Side-chain swaps in a nanobody against a phage head-tail adapter protein

The surface covered by the nanobody is a mixed patch on a phage head-tail adapter protein from Micrococcales. It takes in the largely hydrophobic N-terminus, a strand that runs out into a loop of small residues, and neighboring strands that expose histidine, tryptophan and glutamate.

Target sequence: MLPSLMRQSFTRLRAPLVDDGHDNETQDWSKAQALEISNCLITPGATDEVIANRNGVLIQFTVHAPAGADVQALDRAIYQGVEYEIDGEPERWDTGVLDHTVIYLKKWRG

Starting nanobody (VHH): QVQLQESGGGLVQPGGSLRLSCAASGRISSYHLDSWFRQAPGKEREFVATAMWGYGFIFYADSVQGRFTVSRDNAKNTVYLQMNSLKPEDTAVYYCAIIQIRRGGLIIDYWGQGTQVTVSS

Co-folded model of the target and the binder:
Amino acid sequence: MLPSLMRQSFTRLRAPLVDDGHDNETQDWSKAQALEISNCLITPGATDEVIANRNGVLIQFTVHAPAGADVQALDRAIYQGVEYEIDGEPERWDTGVLDHTVIYLKKWRG
Amino acid sequence: QVQLQESGGGLVQPGGSLRLSCAASGRISSYHLDSWFRQAPGKEREFVATAMWGYGFIFYADSVQGRFTVSRDNAKNTVYLQMNSLKPEDTAVYYCAIIQIRRGGLIIDYWGQGTQVTVSS
Repeated sequence: MLPSLMRQSFTRLRAPLVDDGHDNETQDWSKAQALEISNCLITPGATDEVIANRNGVLIQFTVHAPAGADVQALDRAIYQGVEYEIDGEPERWDTGVLDHTVIYLKKWRG
Repeated sequence: QVQLQESGGGLVQPGGSLRLSCAASGRISSYHLDSWFRQAPGKEREFVATAMWGYGFIFYADSVQGRFTVSRDNAKNTVYLQMNSLKPEDTAVYYCAIIQIRRGGLIIDYWGQGTQVTVSS
């Protein structure tokens, strides 16, 4: 029943890290790699608890993705043609009964 | 605690219309999905429609898109499913449900008892 609701997708963008010549690594967004993350439910906003714990950062969407979804905090997302940053680490709920990944999307601030 | 009760089911000919109601009693958080599911004999319960009021989020299964419309009367705390252009394939028990979205994922917290819709000539 819930799987029949989980029919949305978004594109994950990941920039490889490159050496800046000063013993630092930076993201090279010109070489970003895309991966489609399917079988999601993507809802607008977030709970009041989530928003309060993020010092009022506006979460545009909450993504409910499959367990083990290949998404990390430094990735970006494209959803409905708009690019978003990921707020915090994806939450991994690996309980053995209802495994899933929760991802919060915020507006990219350039 | 929330209780849900569906009504409005019945027997209708192909091409006909029905409106289902889902009356809720009790307190519901503001961040939730009002949803409709259905179950035909011998099949798994499947998604039909869902809405998050106040966010402009309404989503339908492909099989009912354009034929079914979900709406809400806040004063009566009642959600509706308007079903038009009904087909024999729509024959099922229809359930309303509330899906809470909270930290840790989606939980279907409350189900109604179901109402039978039968589409036959």

All structures here are computer models, and all effects on binding are predicted from them rather than measured. Residues are numbered sequentially along each chain, not by an antibody scheme. Each step is made on the best design so far, called the parent, and compared with it.

Step 1 swaps G105→R in CDR3, and predicted binding is about the same. The glycine's backbone hydrogen bond to target H100 gives way to arginine packing against target W93 and H100. Binder I101 and G104 pick up target H64, while binder R103 loses its salt bridge to target E91, so gains and losses may cancel. The starting design remains the parent.

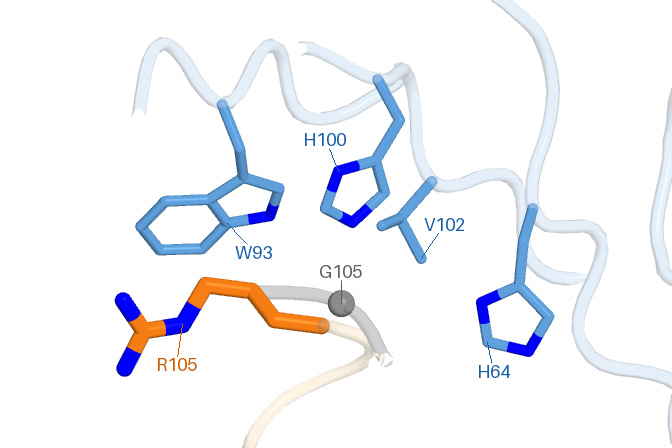
G105→R near target H64, W93 and H100, with the old side chain in gray, the new one in orange and target residues in blue. Dashes in these pictures mark polar contacts in a single prediction; the discussion ignores those that don't recur across predictions.

Step 2, Y55→I in CDR2, is strongly disfavored by the calculation. The tyrosine rests on target P44, a common pairing of an aromatic ring with proline, whereas the isoleucine variant cannot be placed reliably on the target. A β-branched side chain may suit this loop poorly, but there are no dependable new contacts to check that against. The swap is dropped.

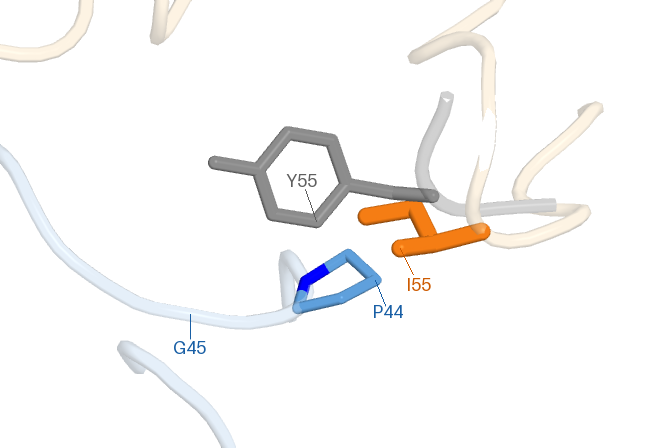
Y55→I beside target P44 and G45.

Step 3 combines I101→M and L106→P in CDR3, with little change in predicted binding. Methionine keeps the contact with target T43 and reaches H64 as well, while proline covers target L41 and H64 as leucine does. Both replacements are nonpolar and seem to do much the same job as the originals. Neither is kept.

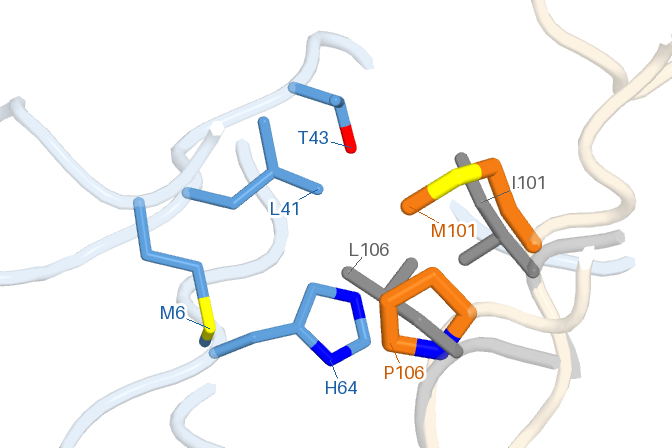
I101→M and L106→P with target M6, L41, T43 and H64.

In step 4, F59→M in CDR2 is predicted to strengthen binding. Phenylalanine touches L5 in the target's N-terminal helix; methionine holds that contact and extends to target Q8. A flexible, unbranched side chain plausibly follows this surface better than a rigid ring, while staying hydrophobic enough for the leucine. This variant becomes the parent.

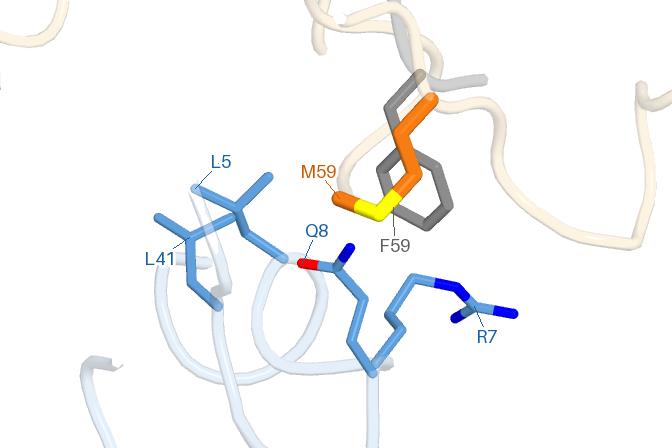
F59→M next to target L5, R7 and Q8.

Step 5 tries G105→K, which the calculation treats as neutral. Glycine only grazes target H100 in this parent, and lysine lies against target W93. Meanwhile binder R103 leaves W93 and forms a salt bridge with target E49. One long basic side chain appears simply to replace another on the tryptophan, and the parent stands.

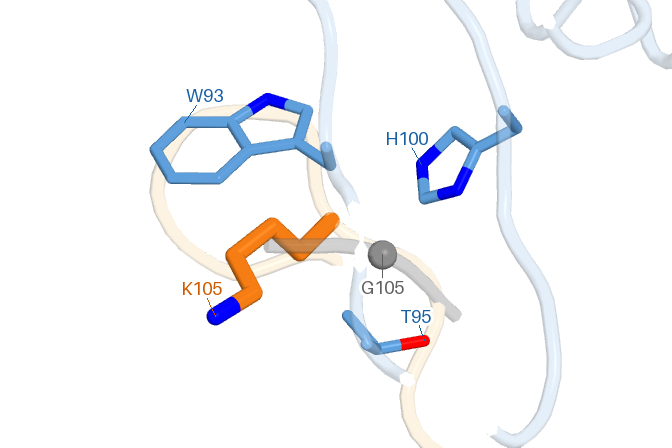
G105→K near target W93, T95 and H100.

Step 6 pairs Y31→W in CDR1 with G104→L in CDR3, and predicted binding is weaker. The tyrosine lies along target P44 through T47, hydrogen-bonding to T43 and to the backbone of P44 and G45. Tryptophan still covers target G45 through T47 but makes none of those bonds, and binder M52 and I101 lose touch with target T43. The new leucine gains packing on target W93 and a backbone hydrogen bond to H100. The lost tyrosine bonds are a plausible cost, though the swaps are not tested apart. Both are discarded.

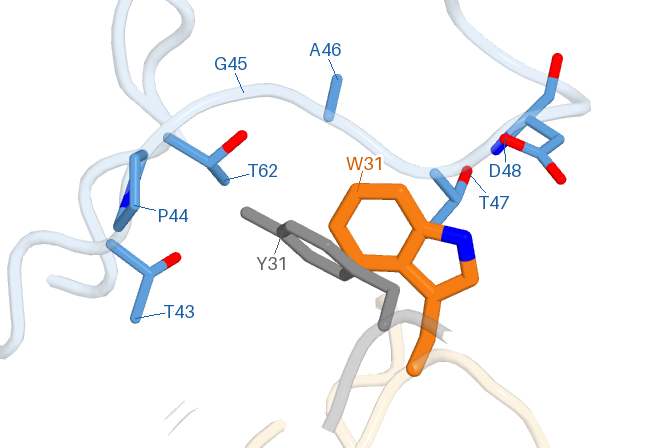
Y31→W along target T43 through D48.

Step 7, I28→L in CDR1 with I108→P in CDR3, is predicted to be harmless. Position 28 has no lasting contact with the target as either residue. Isoleucine 108 sits against target M1 and L2, while proline merely brushes L2, which suggests that this packing is dispensable. With nothing gained, the parent is retained.

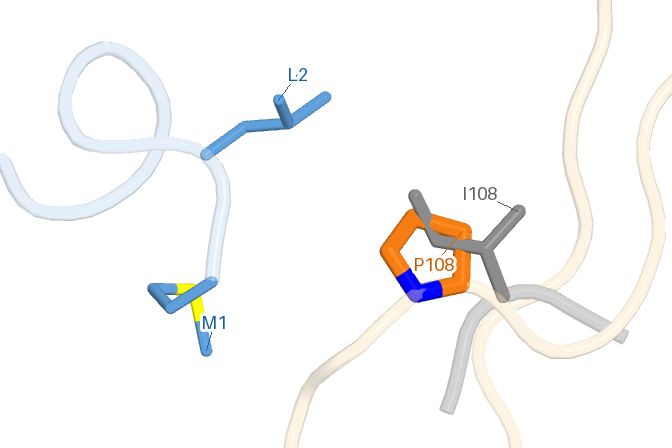
I108→P beside target M1 and L2.

Step 8 makes Y55→G and leaves predicted binding essentially unchanged. Position 55 gives up target P44, but binder F57 gains target Q8 and L41, and binder R102 gains a backbone hydrogen bond to target H64. These adjustments may compensate. Since the ring can be removed, the result with isoleucine probably reflects what isoleucine introduces more than the absence of tyrosine. The parent keeps Y55.

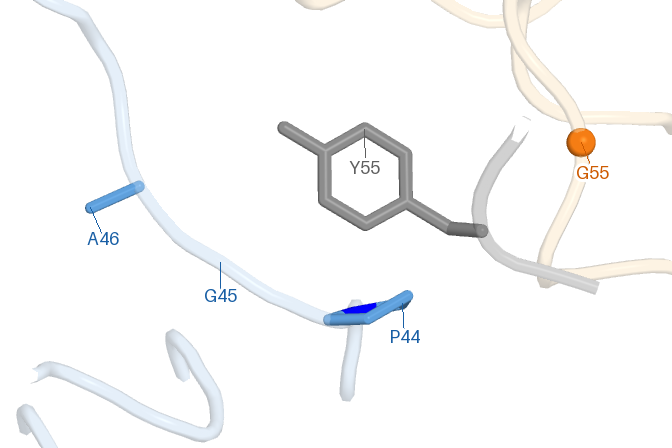
Y55→G with target P44, G45 and A46.

Step 9 brings together Y31→D and I108→F, and the calculation favors neither variant nor parent. Aspartate loses the tyrosine's hydrogen bonds and touches only target T47. Phenylalanine at 108 leaves target M1 and spreads over target L2, L5 and L98. Burying those leucines may offset the loss at 31, although the pair cannot establish this. Neither swap is carried forward.

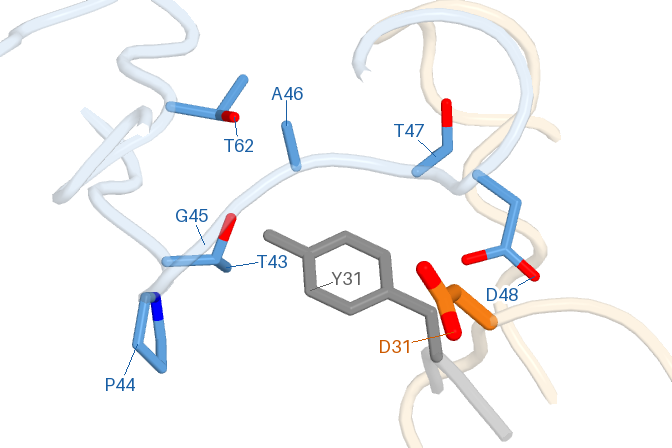
Y31→D along target T43 through D48.

Step 10, G54→E in CDR2 with G104→R in CDR3, is favored by the calculation. Position 54 makes no consistent target contact before or after. At 104, glycine only skims target W93 and H100, whereas arginine packs against W93, whose electron-rich ring suits a cationic side chain. Binder R102 and R103 gain backbone hydrogen bonds to target H64 and W93, respectively, and binder Y55 reaches target G45. The contacts point toward a better-seated CDR3, but an indirect contribution from the glutamate cannot be excluded. Both swaps enter the parent.

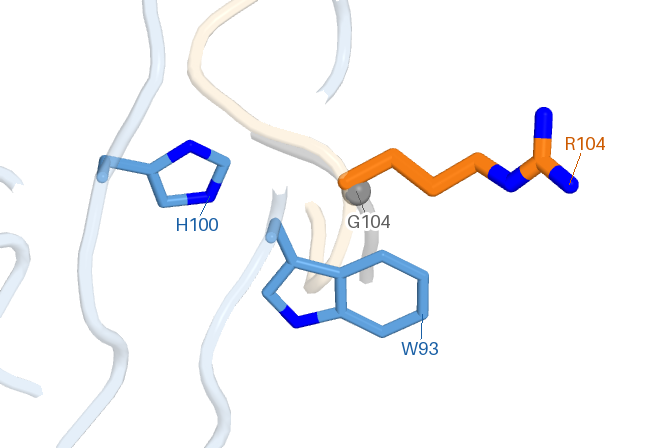
G104→R beside target W93 and H100.

With Y55→K and R103→Y in step 11, predicted binding holds level. Lysine stays on target P44 but not G45. Tyrosine at 103 settles against target E49 and V50, giving up the arginine's salt bridge to target E91, its packing on W93 and its backbone hydrogen bonds to W93 and H100. The contacts do not explain why these losses cost so little. The parent is unchanged.

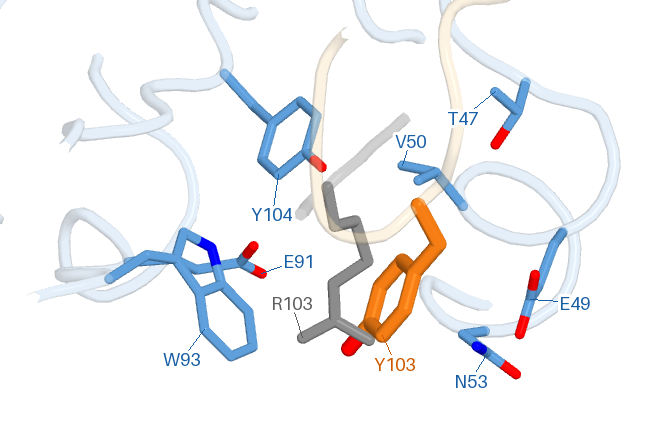
R103→Y among target E49, V50, E91 and W93.

Step 12 introduces Y31→L and M59→H, and predicted binding is much weaker. Leucine reaches only target A46 and T47, and its side chain cannot hydrogen-bond. Histidine keeps target Q8 but loses L5; binder T50 also comes off L5, and binder F47 off target R7. Loosening both the target's loop and its N-terminal region may account for the size of the drop. The pair is rejected.

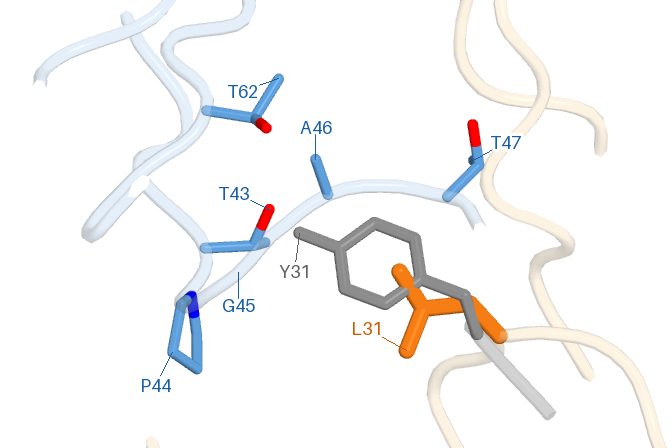
Y31→L along target T43 through T47.

In step 13, F57→D in CDR2 is predicted to be very harmful. Phenylalanine covers target T43 and P44, and with aspartate the model finds no trustworthy arrangement of the complex. A likely reading is that a short, charged side chain cannot replace a broad ring on this uncharged stretch of strand. F57 stays.

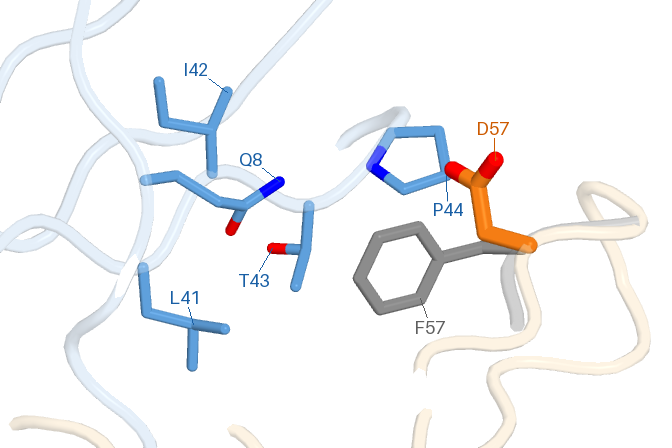
F57→D, overlaid on the parent's pose, near target Q8 and L41 through P44.

Step 14 swaps G105→L and I107→L in CDR3, and predicted binding is stronger. The direct contacts are faint: L105 trades the glycine's backbone hydrogen bond to target H100 for a light touch on target T95 and H100, and position 107, previously without a stable contact, just reaches target L2. Elsewhere binder L33 gains target L41 and T43, binder F57 and I101 lose T43, and binder R103 comes near the like charge of target R54. These mixed changes do not clearly explain the gain, which may come from a shift in how the loop sits. Both swaps are carried forward.

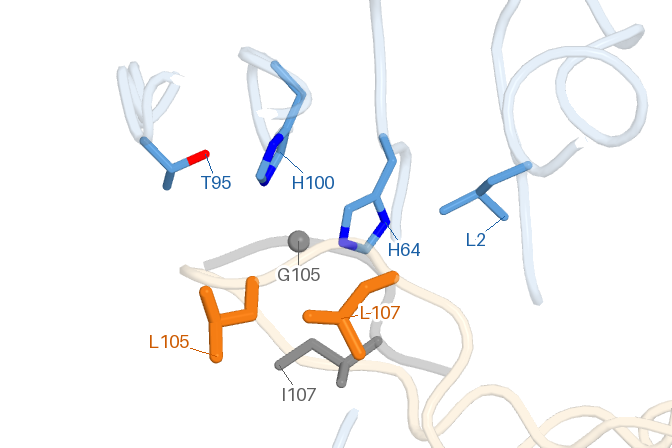
G105→L and I107→L with target L2, H64, T95 and H100.

Step 15, Y55→D with M59→F, is predicted to weaken binding sharply. In the parent, Y55 lies on target P44 and G45, and M59 on target R7 and Q8; the variant has no dependable placement. Phenylalanine reverses the swap favored in step 4, and aspartate puts a second negative charge beside binder E54. Either could contribute, and neither is adopted.

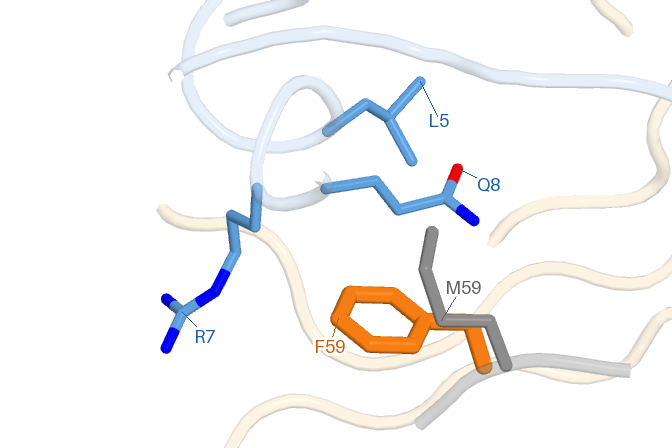
M59→F next to target L5, R7 and Q8.

Step 16 makes L33→Q in CDR1 and R102→Q in CDR3, a pair the calculation heavily disfavors. The parent's L33 packs against target L41 and T43, and its R102 makes a backbone hydrogen bond to target H64. The variant's position on the target is too uncertain to read contacts from. A polar amide may be a poor partner for target L41, or losing the arginine may disturb CDR3. The parent stands.

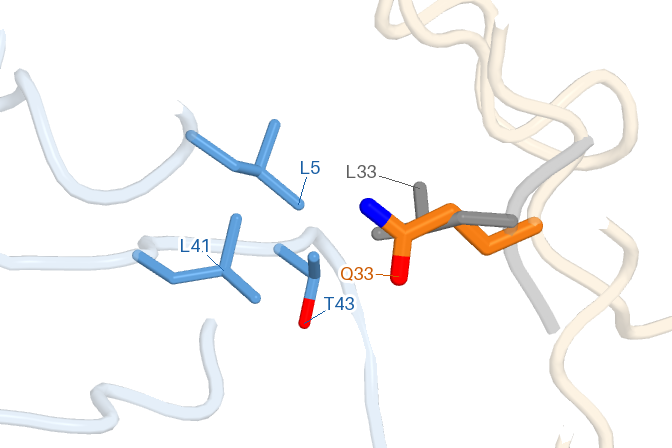
L33→Q, overlaid on the parent's pose, near target L5, L41 and T43.

Step 17 combines R104→G and L106→I, and predicted binding weakens. Glycine makes a backbone hydrogen bond to target H100 but gives up the packing on W93. Isoleucine keeps target M6, H64 and L98, gaining L41 while losing L2 and H100. The backbone bonds that binder R102 and R103 gained in step 10 also disappear. This fits the idea that R104 helps seat the loop, though the isoleucine may share the blame. Both are set aside.

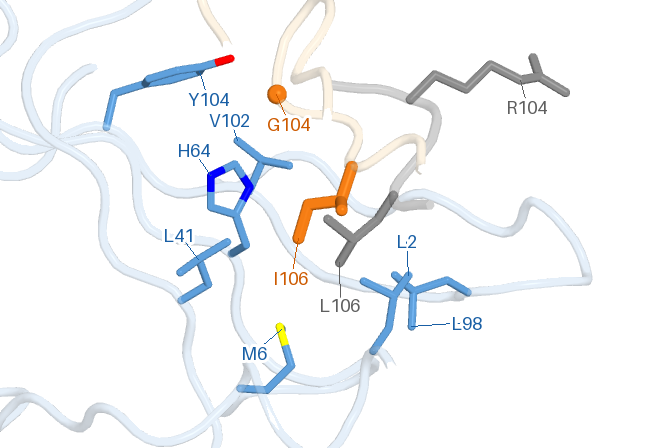
L106→I and R104→G with target L2, M6, L41, H64 and L98.

In step 18, F57→Y with L105→F is predicted to be harmful. Beyond the existing contact with target P44, tyrosine packs against target I42 and T43 and hydrogen-bonds to Q8 and the I42 backbone. Position 105 remains in glancing contact with target T95 and H100. However, binder Y31 loses its bond to the target T43 backbone, and binder L106 exchanges target L2 and L98 for L41. The new hydrogen bonds may come at the expense of fit elsewhere. Neither swap is kept.

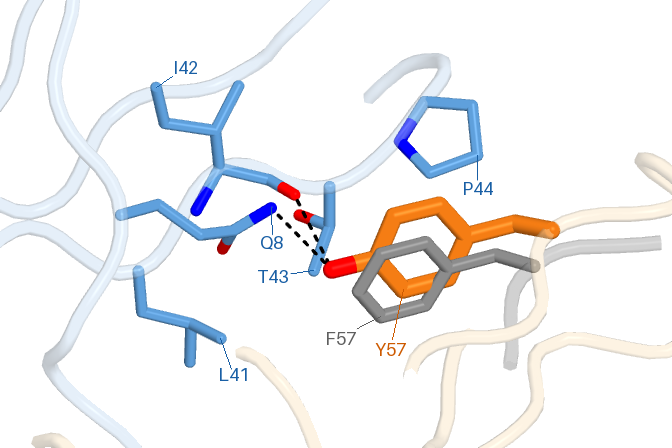
F57→Y near target Q8 and L41 through P44.

Step 19 pairs F57→N with R104→H, and predicted binding is far weaker. Asparagine still touches target P44, and histidine still meets target W93, adding a backbone hydrogen bond to H100. The losses lie elsewhere: binder Y31 loses its bond to the target T43 backbone, binder L33 leaves target L41, and binder M52 leaves target T43. The ring at 57 may support these neighbors, which would agree with the aspartate result, but the histidine's effect is not separated out. The variant is dropped.

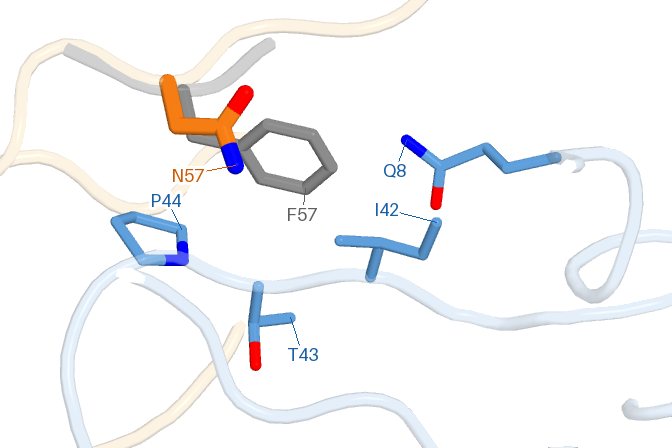
F57→N near target Q8, I42, T43 and P44.

The best design overall is the one from step 14, carrying G54→E, F59→M, G104→R, G105→L and I107→L. Its predicted binding is much stronger than that of the start, and its modelled interface is of moderate confidence.

Final nanobody: QVQLQESGGGLVQPGGSLRLSCAASGRISSYHLDSWFRQAPGKEREFVATAMWEYGFIMYADSVQGRFTVSRDNAKNTVYLQMNSLKPEDTAVYYCAIIQIRRRLLLIDYWGQGTQVTVSS

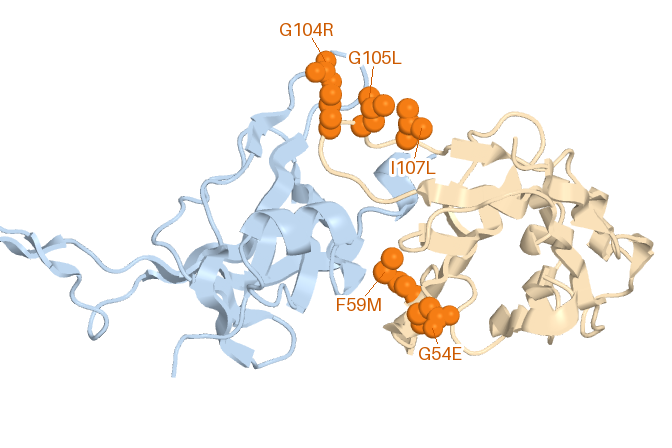
The final complex, with the target in pale blue, the binder in pale orange and the side chains that differ from the start as orange spheres.

The predictions favor a binder that covers the target's N-terminus, its L41 to T47 stretch and the strands around W93 together. At the N-terminus, they prefer flexible methionine to phenylalanine at binder position 59, the only gain traced to a single swap. Binder F37, R45, F47, T50 and W111 also cover this region, and binder D62 pairs with target R7, though none of these is varied. Along target L41 to T47, the favored binder residues are a hydrogen-bonding tyrosine at 31, a nonpolar leucine at 33 and phenylalanine at 57. In CDR3, they are arginine at 104 against target W93, a nonpolar residue at 106 against target H64, and leucines at 105 and 107, with the gains seen only in paired swaps.

The predictions argue most clearly against a small polar or acidic residue at binder position 57 and against isoleucine at 55, although glycine is tolerated there. Pairs that include tryptophan or leucine at 31, glutamine at 33, aspartate at 55 or tyrosine at 57 are also disfavored. Binder positions 28, 101, 103 and 108 look more forgiving. Across these steps, an added contact is by itself a poor guide to predicted binding, and needs weighing against what the rest of the interface gives up.